The target is a 4'-phosphopantetheinyl transferase N-terminal domain-containing protein from Pseudomonadota.

Target sequence: MQKKSSSSYHAEQVLATMLPSPPFYFEICDTPKDQRALHKSELSLITGASIKRQQDFCTGRFCAHQVLEKMGYKDIPLLADQYGAPLWPSGITGSISHSGGKAAAVAVQKKTFAH

Starting nanobody, numbered sequentially along the chain: QVQLVESGGGSVQAGGSLRLSCAASGKTSSIAVMGWFRQAPGKEREGVAALIRIGGITYYADSVKGRFTVSLDNAKNTVYLQMNSLKPEDTALYYCAAIKFGSSGQNLFTGYDYWGQGTQVTVSA

A model of the two together, with the target as the first chain:
């Protein structure tokens, strides 16, 4: 069974394991990142974390920011709720995963349904 | 630098099941996405299913949703396509394919770097 990185597994399961029909946006990153990839507001999210966890988090957030930029959300911090799940902008559902200094981020704009 | 070898194709009656396997070898740590494509005679090759390795995130063509399941055994570097409720329209040469890390986009059926040679699936009425 394929498993996500332990550091992000529970916090980043907001998006289902199966992507919907397009459009969806993804970024898959293979270069480890550090705090320079974070929005200033995101720095507190890694306070006290190990160097490895900081790297995984920064790499994941870098990927997520690239995805958000493609969706028109430039320079938007991606904070976290009390359970560590990313607080995506309103109308967006997404997921961040990371393993071994690499990361993947995916996001979709929620479709407007008849109200 | 990455080799993909499909297996598990064959003939089956409509309503039946088959499981395809694709073993990856070489620089498999560079693989970010694994996918399945198919090409029927006289038709364009089309995406069937894809899986992003990190996170195990899957995507399916509408024509196979609910019938096909893609999965990964990461320790064996092998992706599977479980095909249930097969229809004659599923008859095709099925290819395994892979995308390297460093990719991005809005479609998981484009941008593939590596391709297998294919395995035939034939579904009779």
């Amino acid at each position: 069974m394929q498993k996500k990185s332990s550091s992000s597994y529970h916090a980043e399961q907001v998006l289902a394991t199966m992507l919907p029909s397009p459009p969806f946006y993804f970024e898959i990153c293979d270069t480890p990142k550090d705090q320079r990839a974070l929005h200033k507001s995101e720095l507190s999210l890694i306070t006290g974390a190990s160097i490895k966890r900081q790297q995984d988090f920064c790499t994941g957030r870098f990927c997520a920011h690239q995805v958000l930029e493609k969706m028109g959300y430039k320079d938007i911090p991606l904070l976290a709720d009390q359970y560590g799940a990313p607080l995506w902008p309103s109308g967006i559902t997404g997921s961040i995963s990371h393993s071994g200094g690499k990361a993947a981020a995916v996001a979709v704009q929620k479709k407007t349904f008849a109200h | 630098q990455v080799q993909l070898v499909e297996s598990g194709g064959g003939s089956v009656q409509a309503g039946g099941s088959l499981r395809l396997s694709c073993a990856a070898s070489g620089k498999t740590s560079s693989i970010a996405v694994m996918g399945w494509f198919r090409q029927a005679p006289g038709k364009e090759r089309e995406g069937v299913a894809a899986l992003i390795r990190i996170g195990g995130i899957t995507y399916y063509a509408d024509s196979v949703k609910g019938r096909f399941t893609v999965s990964l055994d990461n320790a064996k570097n092998t992706v599977y396509l479980q095909m249930n409720s097969l229809k004659p329209e599923d008859t095709a040469l099925y290819y395994c394919a892979a995308i390297k890390f460093g990719s991005s986009g809005q479609n998981l059926f484009t941008g593939y770097d590596y391709w297998g040679q294919g395995t035939q699936v034939t579904v009779s009425a």

All structures and effects on binding described here are computational predictions rather than measurements.

## Variant 1: I57F

With I57F, the nanobody is predicted to outperform the starting design. In CDR2, I57 lies against target L19 and V106. Phenylalanine keeps these contacts and also reaches A16, T17 and S95, suggesting that the broader ring covers more of this partly hydrophobic patch. The variant becomes the running best.

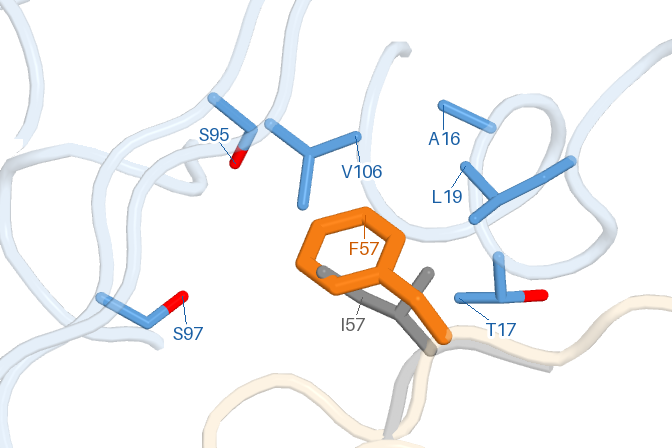
I57F is shown with the old side chain in gray, the new one in orange, and target residues including T17, L19, S95 and V106 in blue. Dashes in these pictures mark polar contacts in a single prediction; a bond that most other predictions lack is treated as absent in the text.

## Variant 2: I52L

The call for I52L is that predicted binding goes down. In CDR2, I52 rests on the target strand residues F26 and I28. Leucine retains only I28, and binder F57 loses contact with target S95. Since the two side chains are equal in size, shape probably matters here. I52 stays.

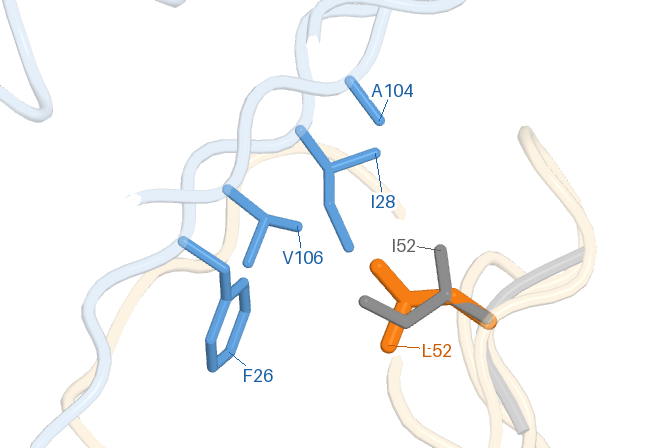
I52L is shown beside target F26, I28, A104 and V106.

## Variant 3: I52T

Against the target, the I52T variant is predicted to perform far worse than the running best. Threonine loses target F26 and only grazes I28. It branches like isoleucine but is shorter and polar, so branching alone seems insufficient on this nonpolar surface. The mutation is dropped.

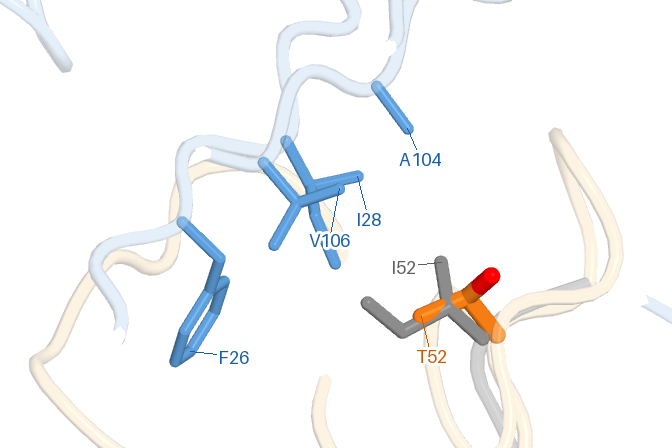
I52T is shown with target F26, I28, A104 and V106.

## Variant 4: I54A and Y59N

I54A with Y59N is flagged as probably much looser than the running best, and no reliable pose is predicted. Both mutations shrink CDR2 side chains: I54 sits against target S97, H98, K102, A103 and A104, while Y59 covers L19, P20, P22 and F24. Lost nonpolar packing is a likely cause, though the two effects cannot be separated. Neither is kept.

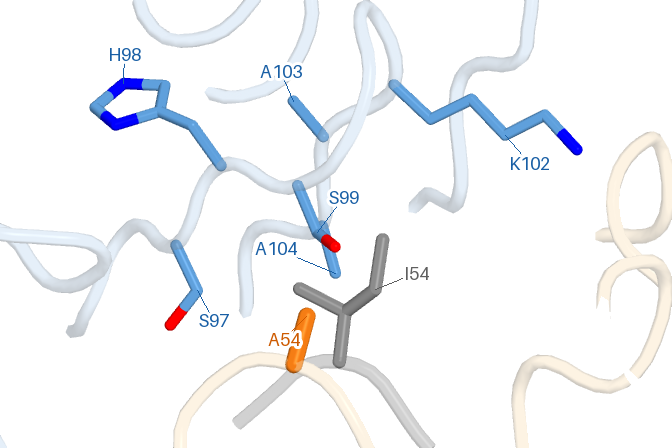
I54A is shown near target S97, H98, K102, A103 and A104.

## Variant 5: I52Y and G105A

With I52Y and G105A, the variant is predicted to underperform the running best by a wide margin, and its placement is uncertain. Tyrosine may be too bulky for the space I52 fills against target F26 and I28. Alanine could also restrict CDR3 where G105 forms a backbone hydrogen bond with target F26. Either may contribute, and both are discarded.

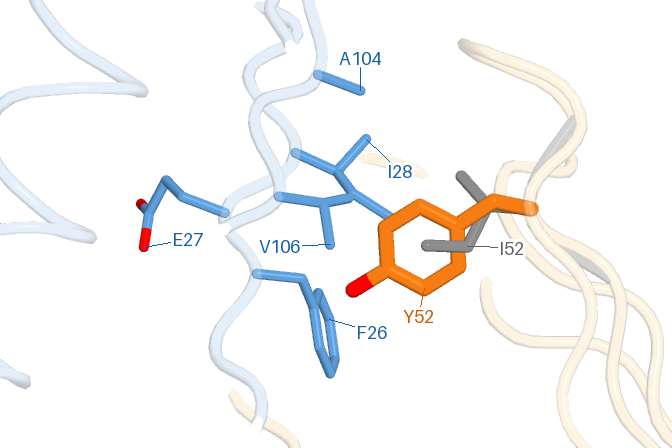
I52Y is shown near target F26 and I28, with the variant laid onto the earlier design's pose.

## Variant 6: S103K

For S103K, predicted binding is essentially flat. The CDR3 serine makes a backbone hydrogen bond with target I28, whereas lysine only brushes F26, E27 and I28. That bond appears dispensable, and the positive charge brings no evident gain despite the nearby glutamate. The running best is unchanged.

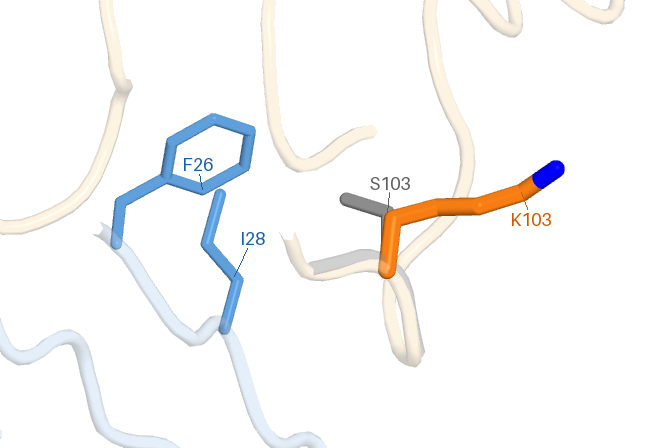
S103K is shown beside target F26 and I28.

## Variant 7: S104G

The S104G variant is predicted to perform on par with the running best. In CDR3, S104 lies against target E27 and hydrogen-bonds to it, while glycine makes only glancing contact with F26, E27 and K70. The polar contact may add little because water can satisfy the same groups. S104 is retained.

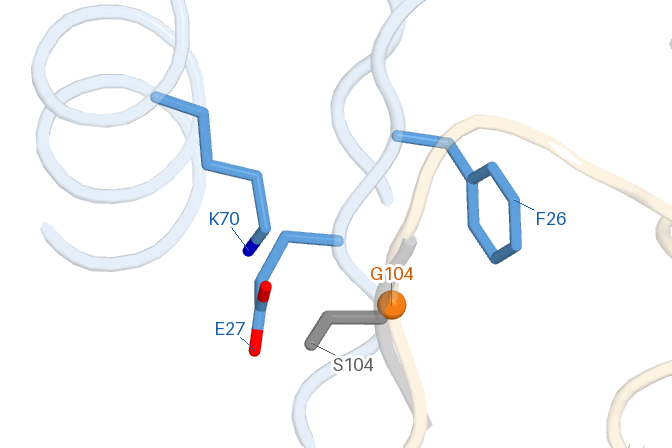
S104G is shown with target F26, E27 and K70.

## Variant 8: I99Q and G105Q

I99Q with G105Q is predicted to be tighter than the running best. Binder position 99 has no consistent target contact before or after. At 105, packing against target F26 replaces the backbone hydrogen bond to it. Elsewhere in CDR3, S103 loses its backbone bond with target I28, and S104 and Q106 stop packing against target E27 and Y25. These contacts do not readily explain the gain, and neither mutation can be credited alone. Both are carried forward.

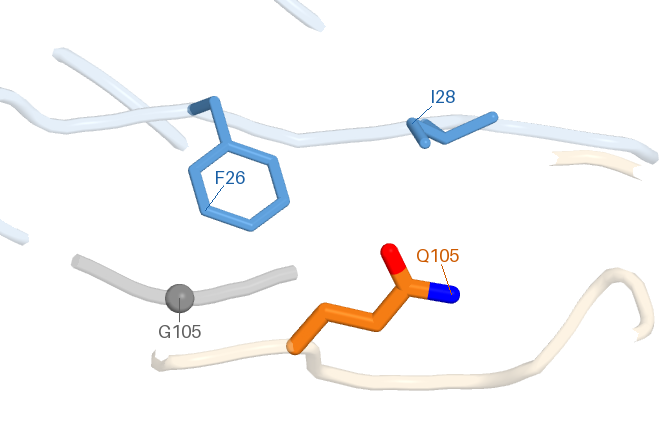
G105Q is shown beside target F26 and I28.

## Variant 9: G56S and F101L

With G56S and F101L, the variant is predicted to fall far short of the running best. The CDR3 ring of F101 lies against target I28, D30 and K102, but leucine only skims I28 and D30. In CDR2, serine loses the faint contact of G56 with target T17. The pose moves, and binder I54 leaves target S97. Losing the ring is a plausible cause, as is losing glycine's flexibility. Neither mutation is kept.

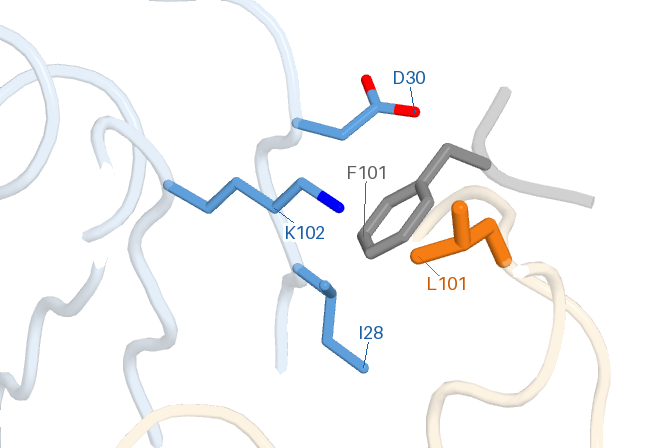
F101L is shown with target I28, D30 and K102.

## Variant 10: F101H and S103F

For F101H with S103F, predicted binding is sharply down. Histidine makes only slight contact with target I28 and D30, loses K102, and the binder shifts position. Neither residue at binder position 103 engages the target steadily. A smaller, more polar ring may cover the site at 101 poorly, although an indirect effect of F103 remains possible. Both mutations are dropped.

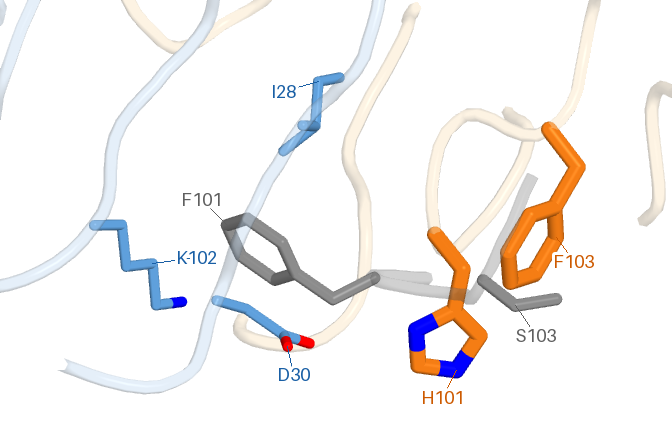
F101H and S103F are shown near target I28, D30 and K102.

## Variant 11: I54V and Q106R

The variant carrying I54V and Q106R is predicted to perform about as well as the running best. Valine preserves the contacts of I54 with target S97, H98, K102, A103 and A104, suggesting that a slightly smaller branched hydrophobe suffices. In CDR3, Q106 lightly touches target F26 and K70, and arginine grazes only F26. The running best stands.

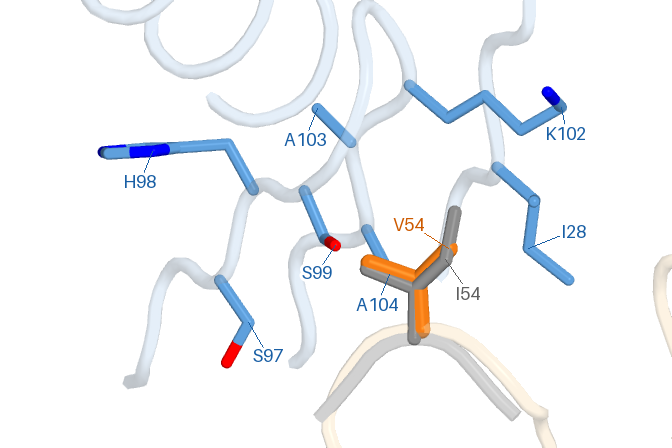
I54V is shown against target S97, H98, K102, A103 and A104.

## Variant 12: Y59F and Q105T

Y59F with Q105T is probably indistinguishable from the running best in predicted binding. The pose nevertheless changes: the ring at 59 keeps target F24 but trades L19 and P22 for V106, and threonine loses the contact of Q105 with target F26. Binder F57 moves from target T17 and L19 toward S97 and A104, while binder T58 loses its backbone bond with T17. The new packing may offset what is lost. Neither mutation is adopted.

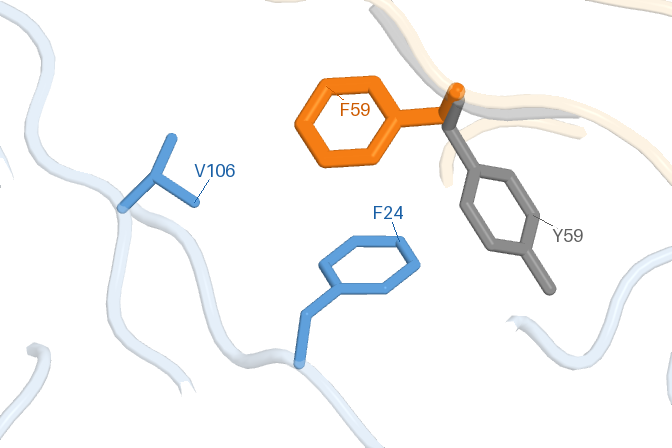
Y59F is shown with target F24 and V106, with the old binder laid onto the new pose.

## Variant 13: I54S and F57I

With I54S and F57I, the variant is predicted to trail the running best badly, with no dependable pose. Serine puts a small polar group where I54 meets the target around H98 and A103. F57I removes the ring lying on target T17, L19, S95 and V106. Because the starting design has a defined pose with I57, serine is the likelier cause, though it is not tested alone. Both are discarded.

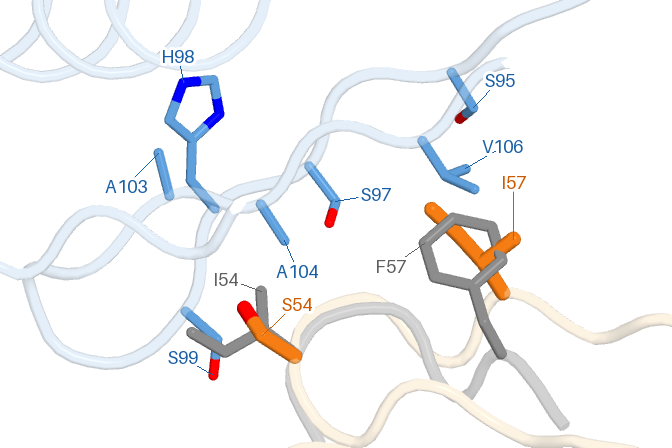
F57I and I54S are shown near target S95, S97, H98, A103, A104 and V106.

## Variant 14: F101Y and Q106N

The call for F101Y with Q106N is that predicted binding goes up. Tyrosine keeps the ring's contacts with target I28, D30 and K102, and asparagine, like glutamine, only brushes target F26 and K70. A hydroxyl could suit the charged surroundings of D30 and K102, but the unchanged contacts neither explain the gain nor assign it to one mutation. The pair joins the running best.

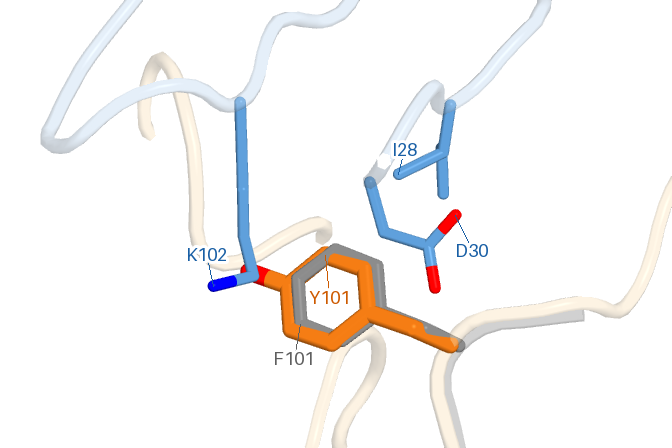
F101Y is shown against target I28, D30 and K102.

## Variant 15: I52F and I54S

The variant with I52F and I54S is predicted to perform far worse than the running best, and it cannot be placed with confidence. Phenylalanine may crowd target F26 and I28, where I52 sits, while serine offers little of the nonpolar surface that I54 presents to the target around H98 and A103. Their effects are not separable, and both isoleucines stay.

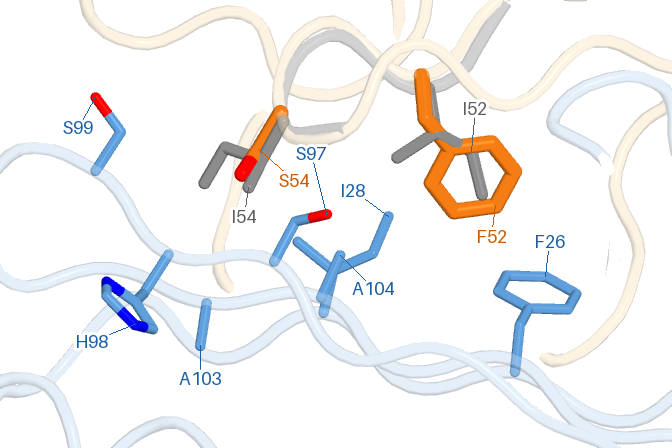
I54S and I52F are shown near target F26, I28, H98 and A103, with the variant laid onto the earlier design's pose.

## Variant 16: I52K and Y59N

I52K with Y59N is predicted to be much looser than the running best, again without a trustworthy pose. Lysine would bring a charge to the hydrophobic target residues F26 and I28, and asparagine removes the ring covering target L19, P22 and F24. Either could be costly, and neither is kept.

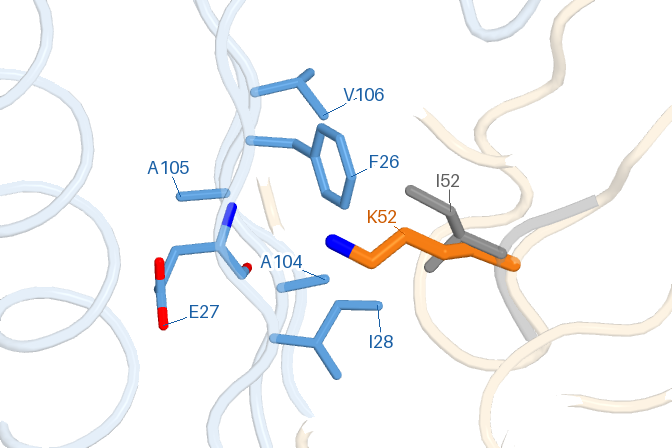
I52K is shown near target F26 and I28, with the variant laid onto the earlier design's pose.

## The final design

The best design overall is variant 14, which carries I57F, I99Q, F101Y, G105Q and Q106N. It has a confidently modelled interface and is predicted to bind far better than the starting nanobody.

Final sequence: QVQLVESGGGSVQAGGSLRLSCAASGKTSSIAVMGWFRQAPGKEREGVAALIRIGGFTYYADSVKGRFTVSLDNAKNTVYLQMNSLKPEDTALYYCAAQKYGSSQNNLFTGYDYWGQGTQVTVSA

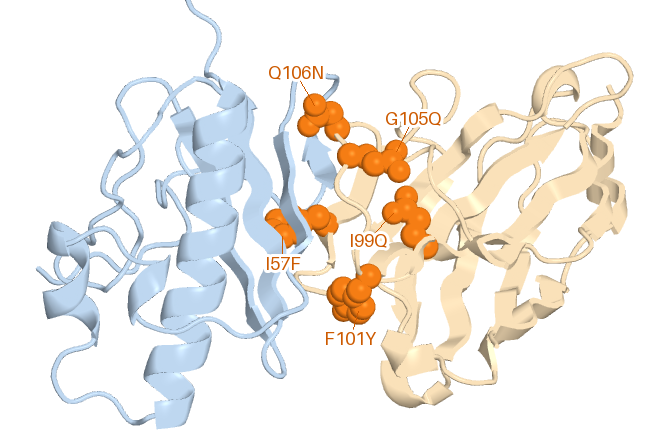
The final complex is shown with the target in pale blue, the binder in pale orange, and side chains that differ from the start as orange spheres.

The predictions favor a binder that covers the target's strands and adjoining loop with well-fitted nonpolar side chains, mostly from CDR2. Position 52 prefers isoleucine against target F26 and I28, and position 54 a branched hydrophobe, isoleucine or valine, near target H98 and A103. Aromatic rings are favored at 57, over target L19 and V106, and at 59, beside target F24. Position 101 suits tyrosine or phenylalanine against target I28, D30 and K102.

Around this core, binder A32 meets target I28, Y60 meets M18, and L108 meets F24 and F26. Binder T58 forms backbone bonds with target T17 and L19, and binder K65 hydrogen-bonds to target S21. These positions are not varied, so their importance is untested, whereas CDR3 positions 103 to 106 accept several changes.

The predictions argue against replacing I52, even with leucine. They also disfavor alanine or serine at 54, asparagine at 59, and leucine or histidine at 101, although each of these appears only alongside a second mutation.